Side-chain choices for a nanobody against HypC

The target was the hydrogenase assembly protein HypC from the Patescibacteria group, possibly a single domain of it: MCLATPTKVIKIKNQWADVESRNHRHQVSLSLLKNIKIGDYLLIHDDLAIKKVQKKEAEEILNIINEPNR

The starting nanobody (VHH) was: EVQLVESGGGLVQAGGSLRLSCAASGFTFSNYDLDWYRQAPGKQRVVVASILVDGKTYYSNSVKGRFTISRDNAKNTVYLQMNSLKPEDTAVYYCAATDASKPEVTLPDYWGQGTQVTVSS

The site combined target strand residues, including K13, W16 and Q27, with target loop residues N14, Q15, S31, L32 and D47. Initially, the nanobody's CDR1 reached target N14, CDR2 met target K13, W16 and Q27, and the CDR3 backbone hydrogen-bonded to target Q15. The framework lay against target Q15, W16, S31, L32 and D47.

All structures and binding outcomes here were computed, and nothing was measured. Numbering runs sequentially along each chain rather than following an antibody scheme, and residues are the nanobody's unless marked as the target's. Each candidate was built on and compared with the baseline, the best design up to that point.

1. D33Y/D35G, both in CDR1, gave a large predicted loss. D35 had hydrogen-bonded to target N14, which D33 only grazed. The candidate could not be placed reliably on the target. Glycine cannot supply a side-chain hydrogen bond and tyrosine adds bulk, so either replacement could have been responsible.

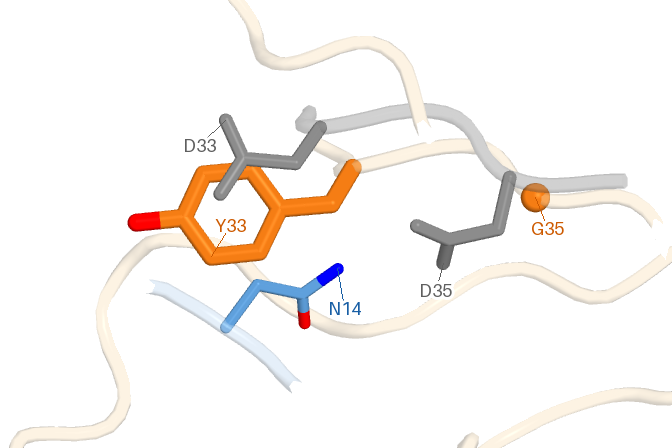
D33Y/D35G beside target N14, with old side chains in gray, new ones in orange and target residues in blue. Throughout, dashed lines are the polar contacts of just the one model drawn; the discussion ignores those that don't recur across predictions.

2. L52Y/K56D, in CDR2, was predicted to bind better and became the baseline. L52 had simply rested against target K13, whereas Y52 also hydrogen-bonded to its backbone and touched target N14. K56 had lacked a lasting partner, but D56 formed a salt bridge with target K13, as did the unchanged D54. The hydrogen bond to target N14 passed from D35 to D33. A more acidic loop plausibly suited the lysine, although neither replacement was tested alone.

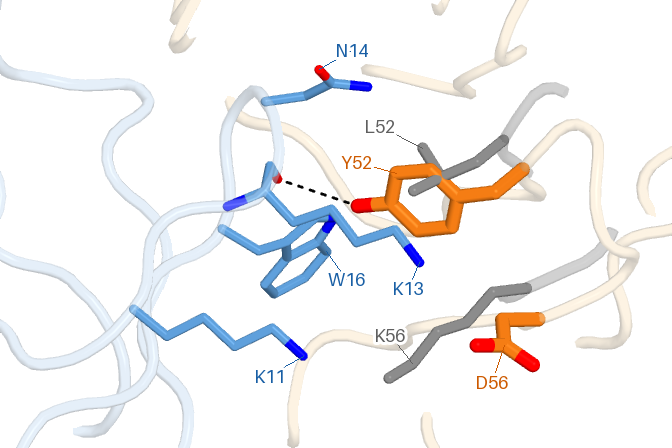
L52Y/K56D with target K11, K13, N14 and W16.

3. Y59S/P108S, in CDR2 and CDR3, had a negative predicted effect. Position 59 brushed target W16 both before and after, and S108 picked up only a marginal contact with target Q15. These contacts did not explain the loss.

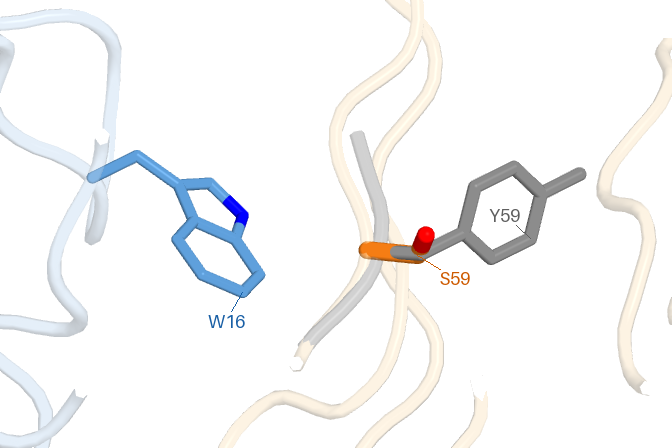
Y59S near target W16.

4. S50F/Y59F, in CDR2, was expected to be a much weaker binder. S50 had sat against target W16 and hydrogen-bonded to it, while Y59 hardly reached that residue. No dependable complex emerged. Phenylalanine at 50 removed the hydroxyl and probably needed more room than was available.

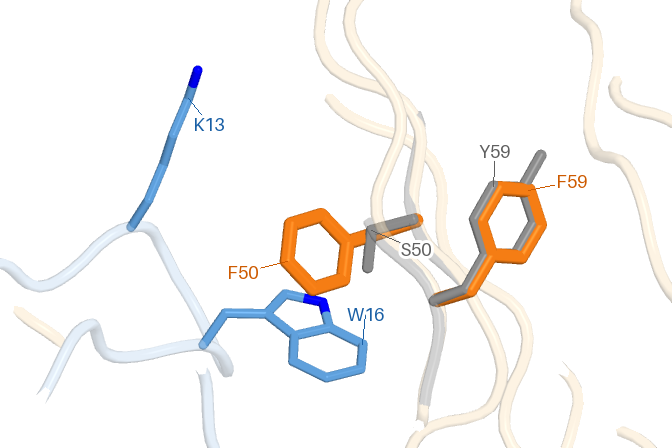
S50F/Y59F laid onto the earlier design's pose, with target K13 and W16.

5. Y52R/Y58S/Y59F, all in CDR2, left predicted binding about the same, and the baseline was kept. R52 lost the hydrogen bond to the backbone of target K13 and brought a positive charge near that lysine, whose salt bridge with D54 disappeared. S58 gave up tyrosine's contact with target K13 but stayed against target W16 and hydrogen-bonded to target Q27, perhaps compensating. F59 remained peripheral, and its tolerance here pointed to S50F as the likelier problem in candidate 4.

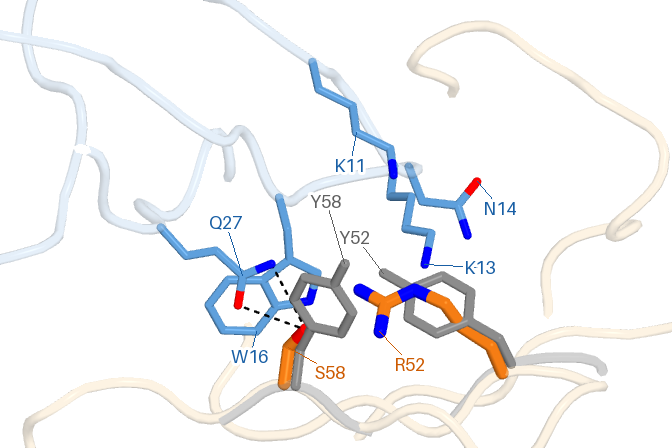
Y52R/Y58S with target K13, N14, W16 and Q27.

6. D33N/Y52L, in CDR1 and CDR2, produced a predicted gain and was carried forward. N33 kept the hydrogen bond to target N14 and fitted more closely against it, while D35 and S50 also bonded to that asparagine. L52 still touched target K13 and N14, but tyrosine's hydrogen bond was gone, as was the D56 salt bridge. The richer polar network around target N14 may have outweighed those losses.

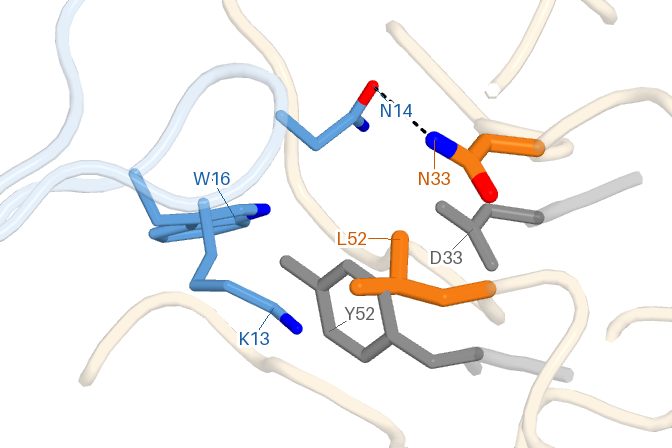
D33N/Y52L with target K13, N14 and W16.

7. S50Y/V105N, in CDR2 and CDR3, was predicted to destabilize the complex severely. S50 had hydrogen-bonded to target N14 and W16, and V105 had nestled against target I12 and L30. With no trustworthy placement to inspect, crowding at 50 and a polar amide facing hydrophobic residues were both plausible causes.

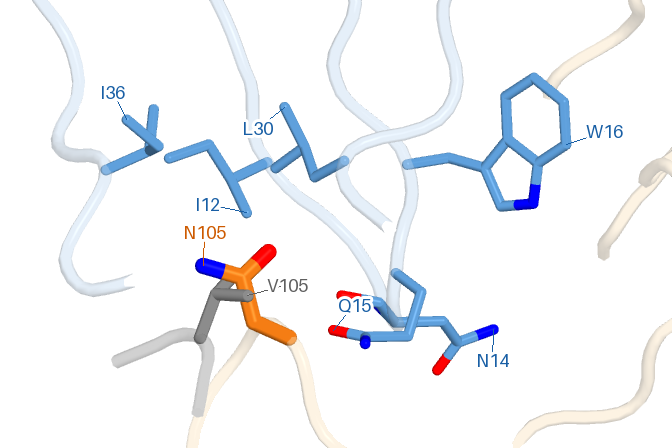
V105N with target I12, N14, Q15 and L30.

8. L52I/D54N/Y58P, in CDR2, was predicted to bind worse. I52 preserved leucine's contacts, but neutral N54 lost the salt bridge to target K13. P58 still met target W16 without reaching target K13, and S50 stopped bonding to target N14. The missing charge or proline's backbone constraint could each have contributed.

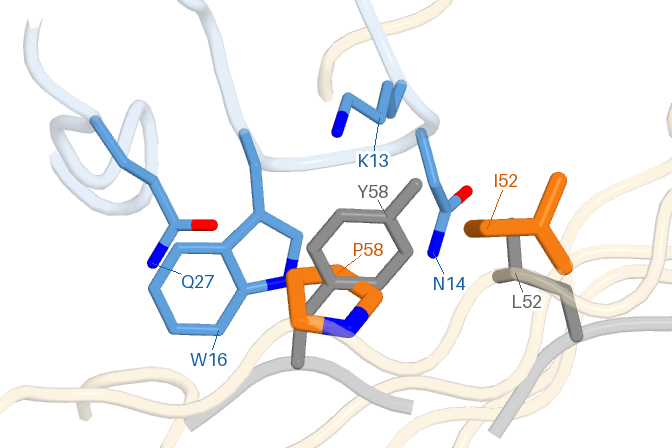
L52I/Y58P with target K13, N14, W16 and Q27.

9. For D35L/P108Q, in CDR1 and CDR3, the predicted effect was strongly negative. The bound arrangement became uncertain. P108 had only skimmed target Q15, so suspicion fell more on leucine, which resembles aspartate in shape but could not reproduce its hydrogen bond to target N14.

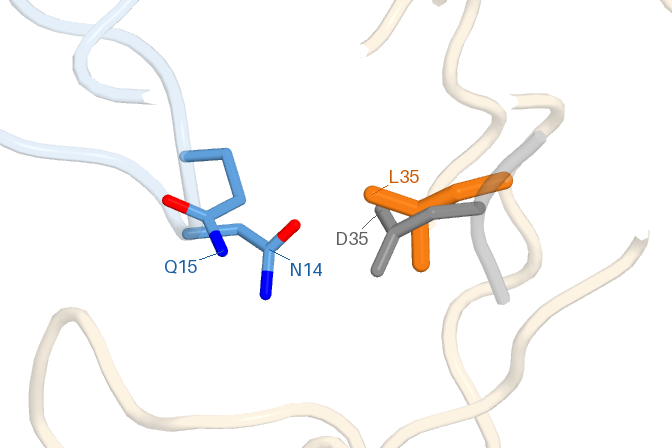
D35L beside target N14 and Q15.

10. D35Q/Y58W/V105Y, one replacement in each CDR, brought a large predicted loss. Q35 retained the hydrogen bond to target N14 and also bonded to target Q15, while W58 added target Q27 to tyrosine's contacts. However, Y105 exchanged valine's fit against target I12 and L30 for glancing contacts, and the Y59 backbone let go of target Q27. These mixed changes did not readily explain so large a loss.

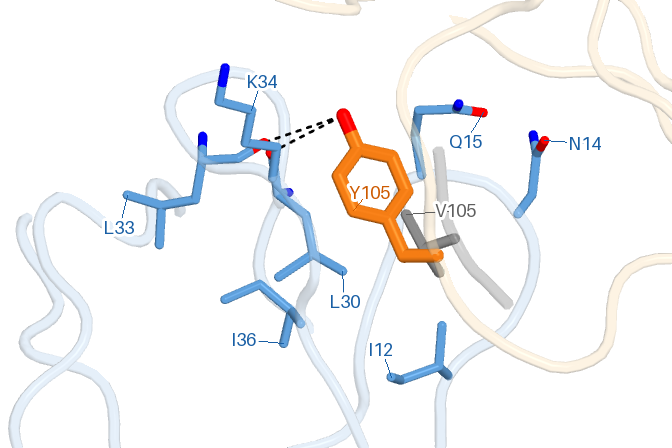
V105Y with target I12, N14, L30 and their neighbours.

11. L52I/Y58R/Y59Q, in CDR2, was expected to be a weaker binder. R58 left target K13, stayed against target W16 and formed a salt bridge with target D18. Q59 kept the main-chain hydrogen bond to target Q27. Both I52 and S50 lost contact with target N14, which may have cost more than the new charge pair returned.

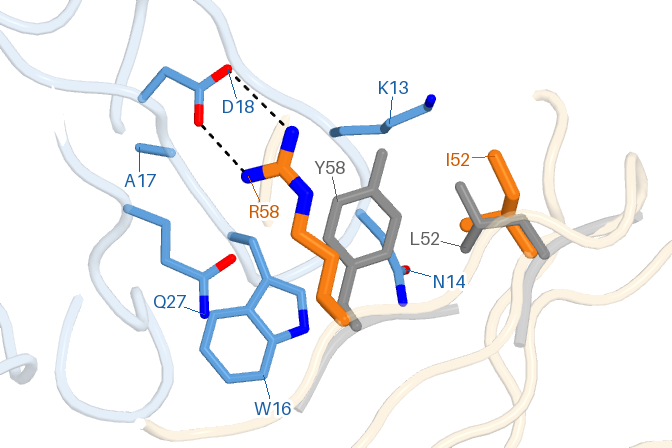
L52I/Y58R with target K13, N14, W16 and D18.

12. Y58G/T106A, in CDR2 and CDR3, was predicted to bind far worse. No convincing docked structure resulted. Glycine removed the ring that had covered target K13 and W16 and may have loosened the backbone. T106 had bonded to target Q15 through its main chain, which alanine could in principle still do, so its share was unclear.

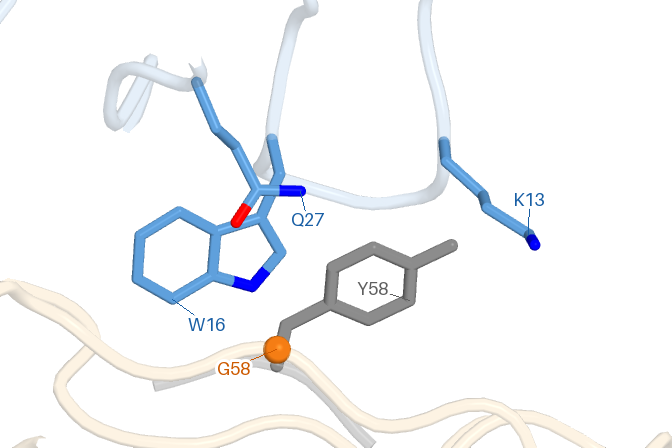
Y58G with target K13, W16 and Q27.

13. D35R/V105T, in CDR1 and CDR3, was predicted to destabilize the complex greatly. Arginine put a long cation where a short acid had bonded to target N14, and threonine introduced a hydroxyl where valine had met target I12 and L30. Either might have fitted poorly, but the model was too uncertain to show new contacts.

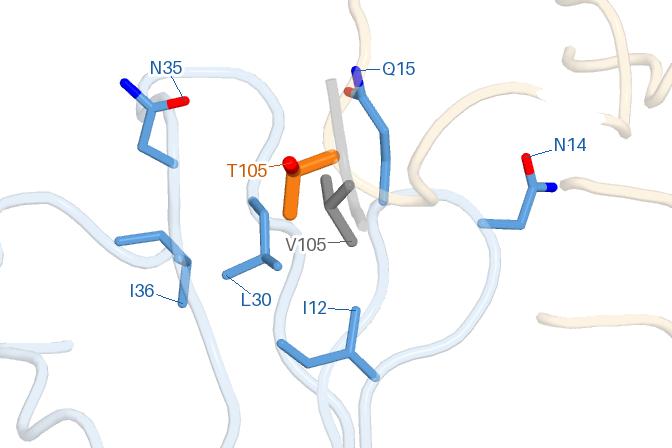
V105T with target I12, N14, Q15 and L30.

14. S30I/V53T, in CDR1 and CDR2, made no appreciable predicted difference and was not retained. Neither position engaged the target consistently before or after, which fitted the neutral result.

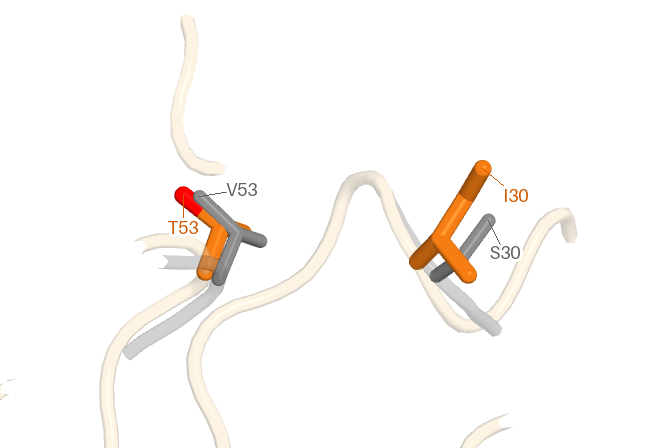
S30I/V53T, with no target residue near enough to be drawn.

15. With D35T/Y59V/E104Y, spanning all three CDRs, a much weaker binder was expected. D35 had bonded to target N14, the Y59 backbone had bonded to target Q27, and E104 had just reached target K37. The candidate had no reliable binding geometry. Its replacement of D35 echoed earlier large losses, though the other changes could not be excluded.

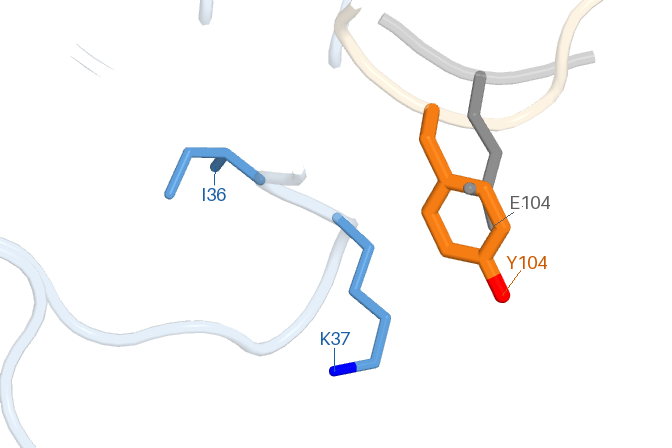
E104Y near target I36 and K37.

16. S50D/L107H, in CDR2 and CDR3, led to a predicted loss. D50 kept serine's hydrogen bonds to target N14 and W16 but no longer sat snugly against the tryptophan. L107 had leaned on target K34, whereas H107 merely grazed target Q15. V105 also left target I12 and L30. Reduced packing may have outweighed a new hydrogen bond from framework Y37 to target Q15.

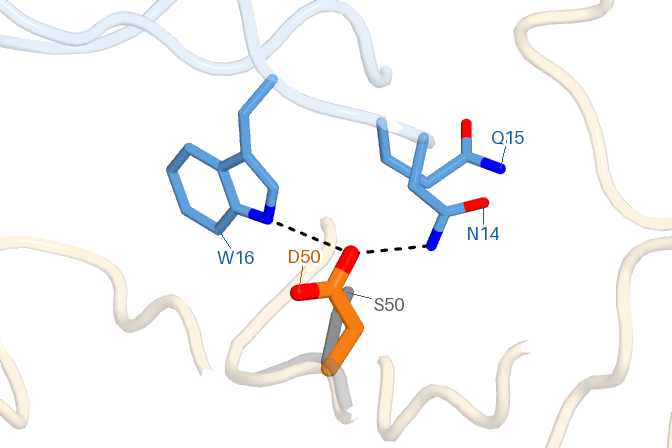
S50D with target N14, Q15 and W16.

17. L52Y/Y58R/L107E, in CDR2 and CDR3, had a positive predicted effect and became the baseline. Y52 restored the hydrogen bond to the backbone of target K13. R58 preserved contact with target W16 while pairing with target D18, and E107 added a salt bridge to the contact leucine had made with target K34. D35 switched its hydrogen bond from target N14 to target Q15. Long charged side chains can both pack and pair, which probably helped, but Y58R had also appeared in candidate 11, so the credit belonged to the combination.

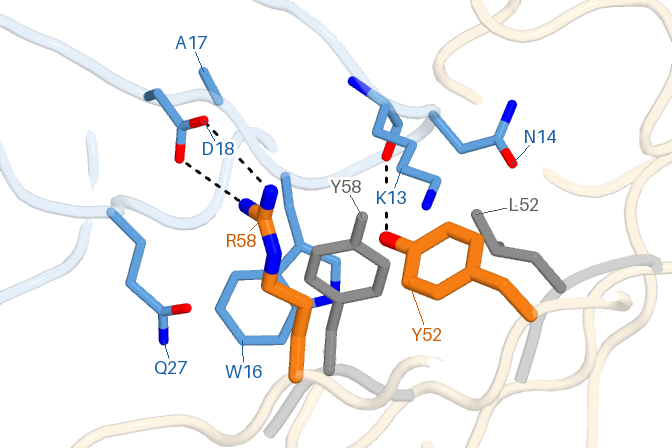
L52Y/Y58R with target K13, N14, W16 and D18.

18. T98A/V105L, in CDR3, was predicted to bind about equally well, so the baseline stood. A98 kept little of threonine's contact with target N14, while T106 gained contact with target L30. In this baseline, position 105 bonded to target N14 through its backbone, and leucine did the same, which may explain its tolerance.

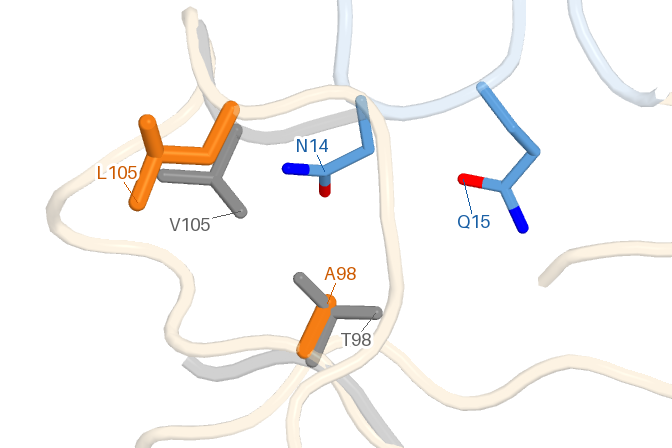
T98A/V105L beside target N14 and Q15.

19. T28P/T98G, in CDR1 and CDR3, had an essentially neutral predicted effect and was not adopted. Position 28 had no persistent partner in either form. G98 lost the contact with target N14, again suggesting that the threonine side chain contributed little.

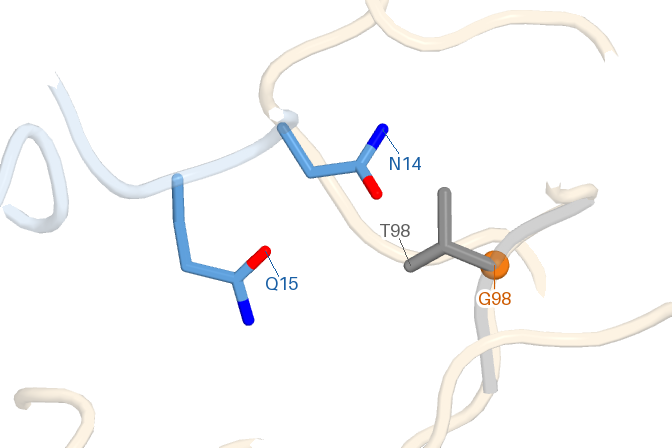
T98G beside target N14 and Q15.

The best design overall was candidate 17, which carried D33N/L52Y/K56D/Y58R/L107E relative to the start. It was predicted to bind far better than the starting nanobody, and its interface was modelled with confidence. Its sequence was: EVQLVESGGGLVQAGGSLRLSCAASGFTFSNYNLDWYRQAPGKQRVVVASIYVDGDTRYSNSVKGRFTISRDNAKNTVYLQMNSLKPEDTAVYYCAATDASKPEVTEPDYWGQGTQVTVSS

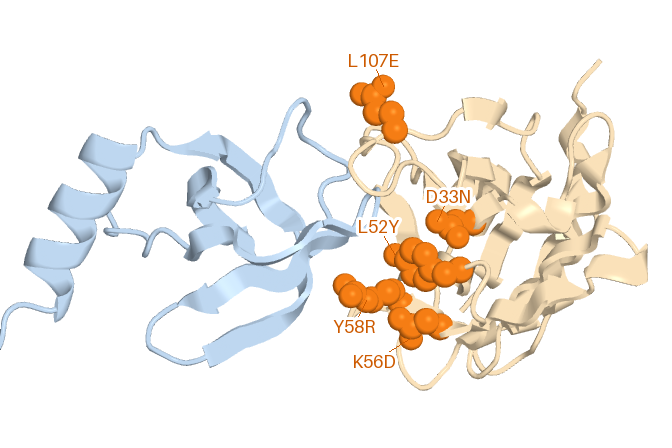
The whole final complex, with the target in pale blue, the nanobody in pale orange and the side chains that differ from the start as orange spheres.

Taken together, the predictions favored compact polar side chains facing target N14, Q15 and W16, namely N33, D35 and S50. Around them they favored complementary charges: D54 and D56 for target K13, R58 for target D18, and E107 for target K34. Position 52 accepted leucine or tyrosine against target K13, each appearing in a predicted gain. Framework Q44, V46 and V47 covered the patch around target S31 and L32, while main-chain hydrogen bonds tied Y59, N61 and CDR3 to target Q27, D47 and N14, respectively. Positions 28, 30, 53 and 98 tolerated the replacements tried.

The predictions argued most strongly against replacing D35 or putting an aromatic ring at 50, since every such candidate suffered a large loss. Glycine or proline at 58 also looked unfavorable. Because replacements always came in groups, these preferences remained inferences, but the favored pattern was a small, hydrogen-bonding centre with matching charges around its rim.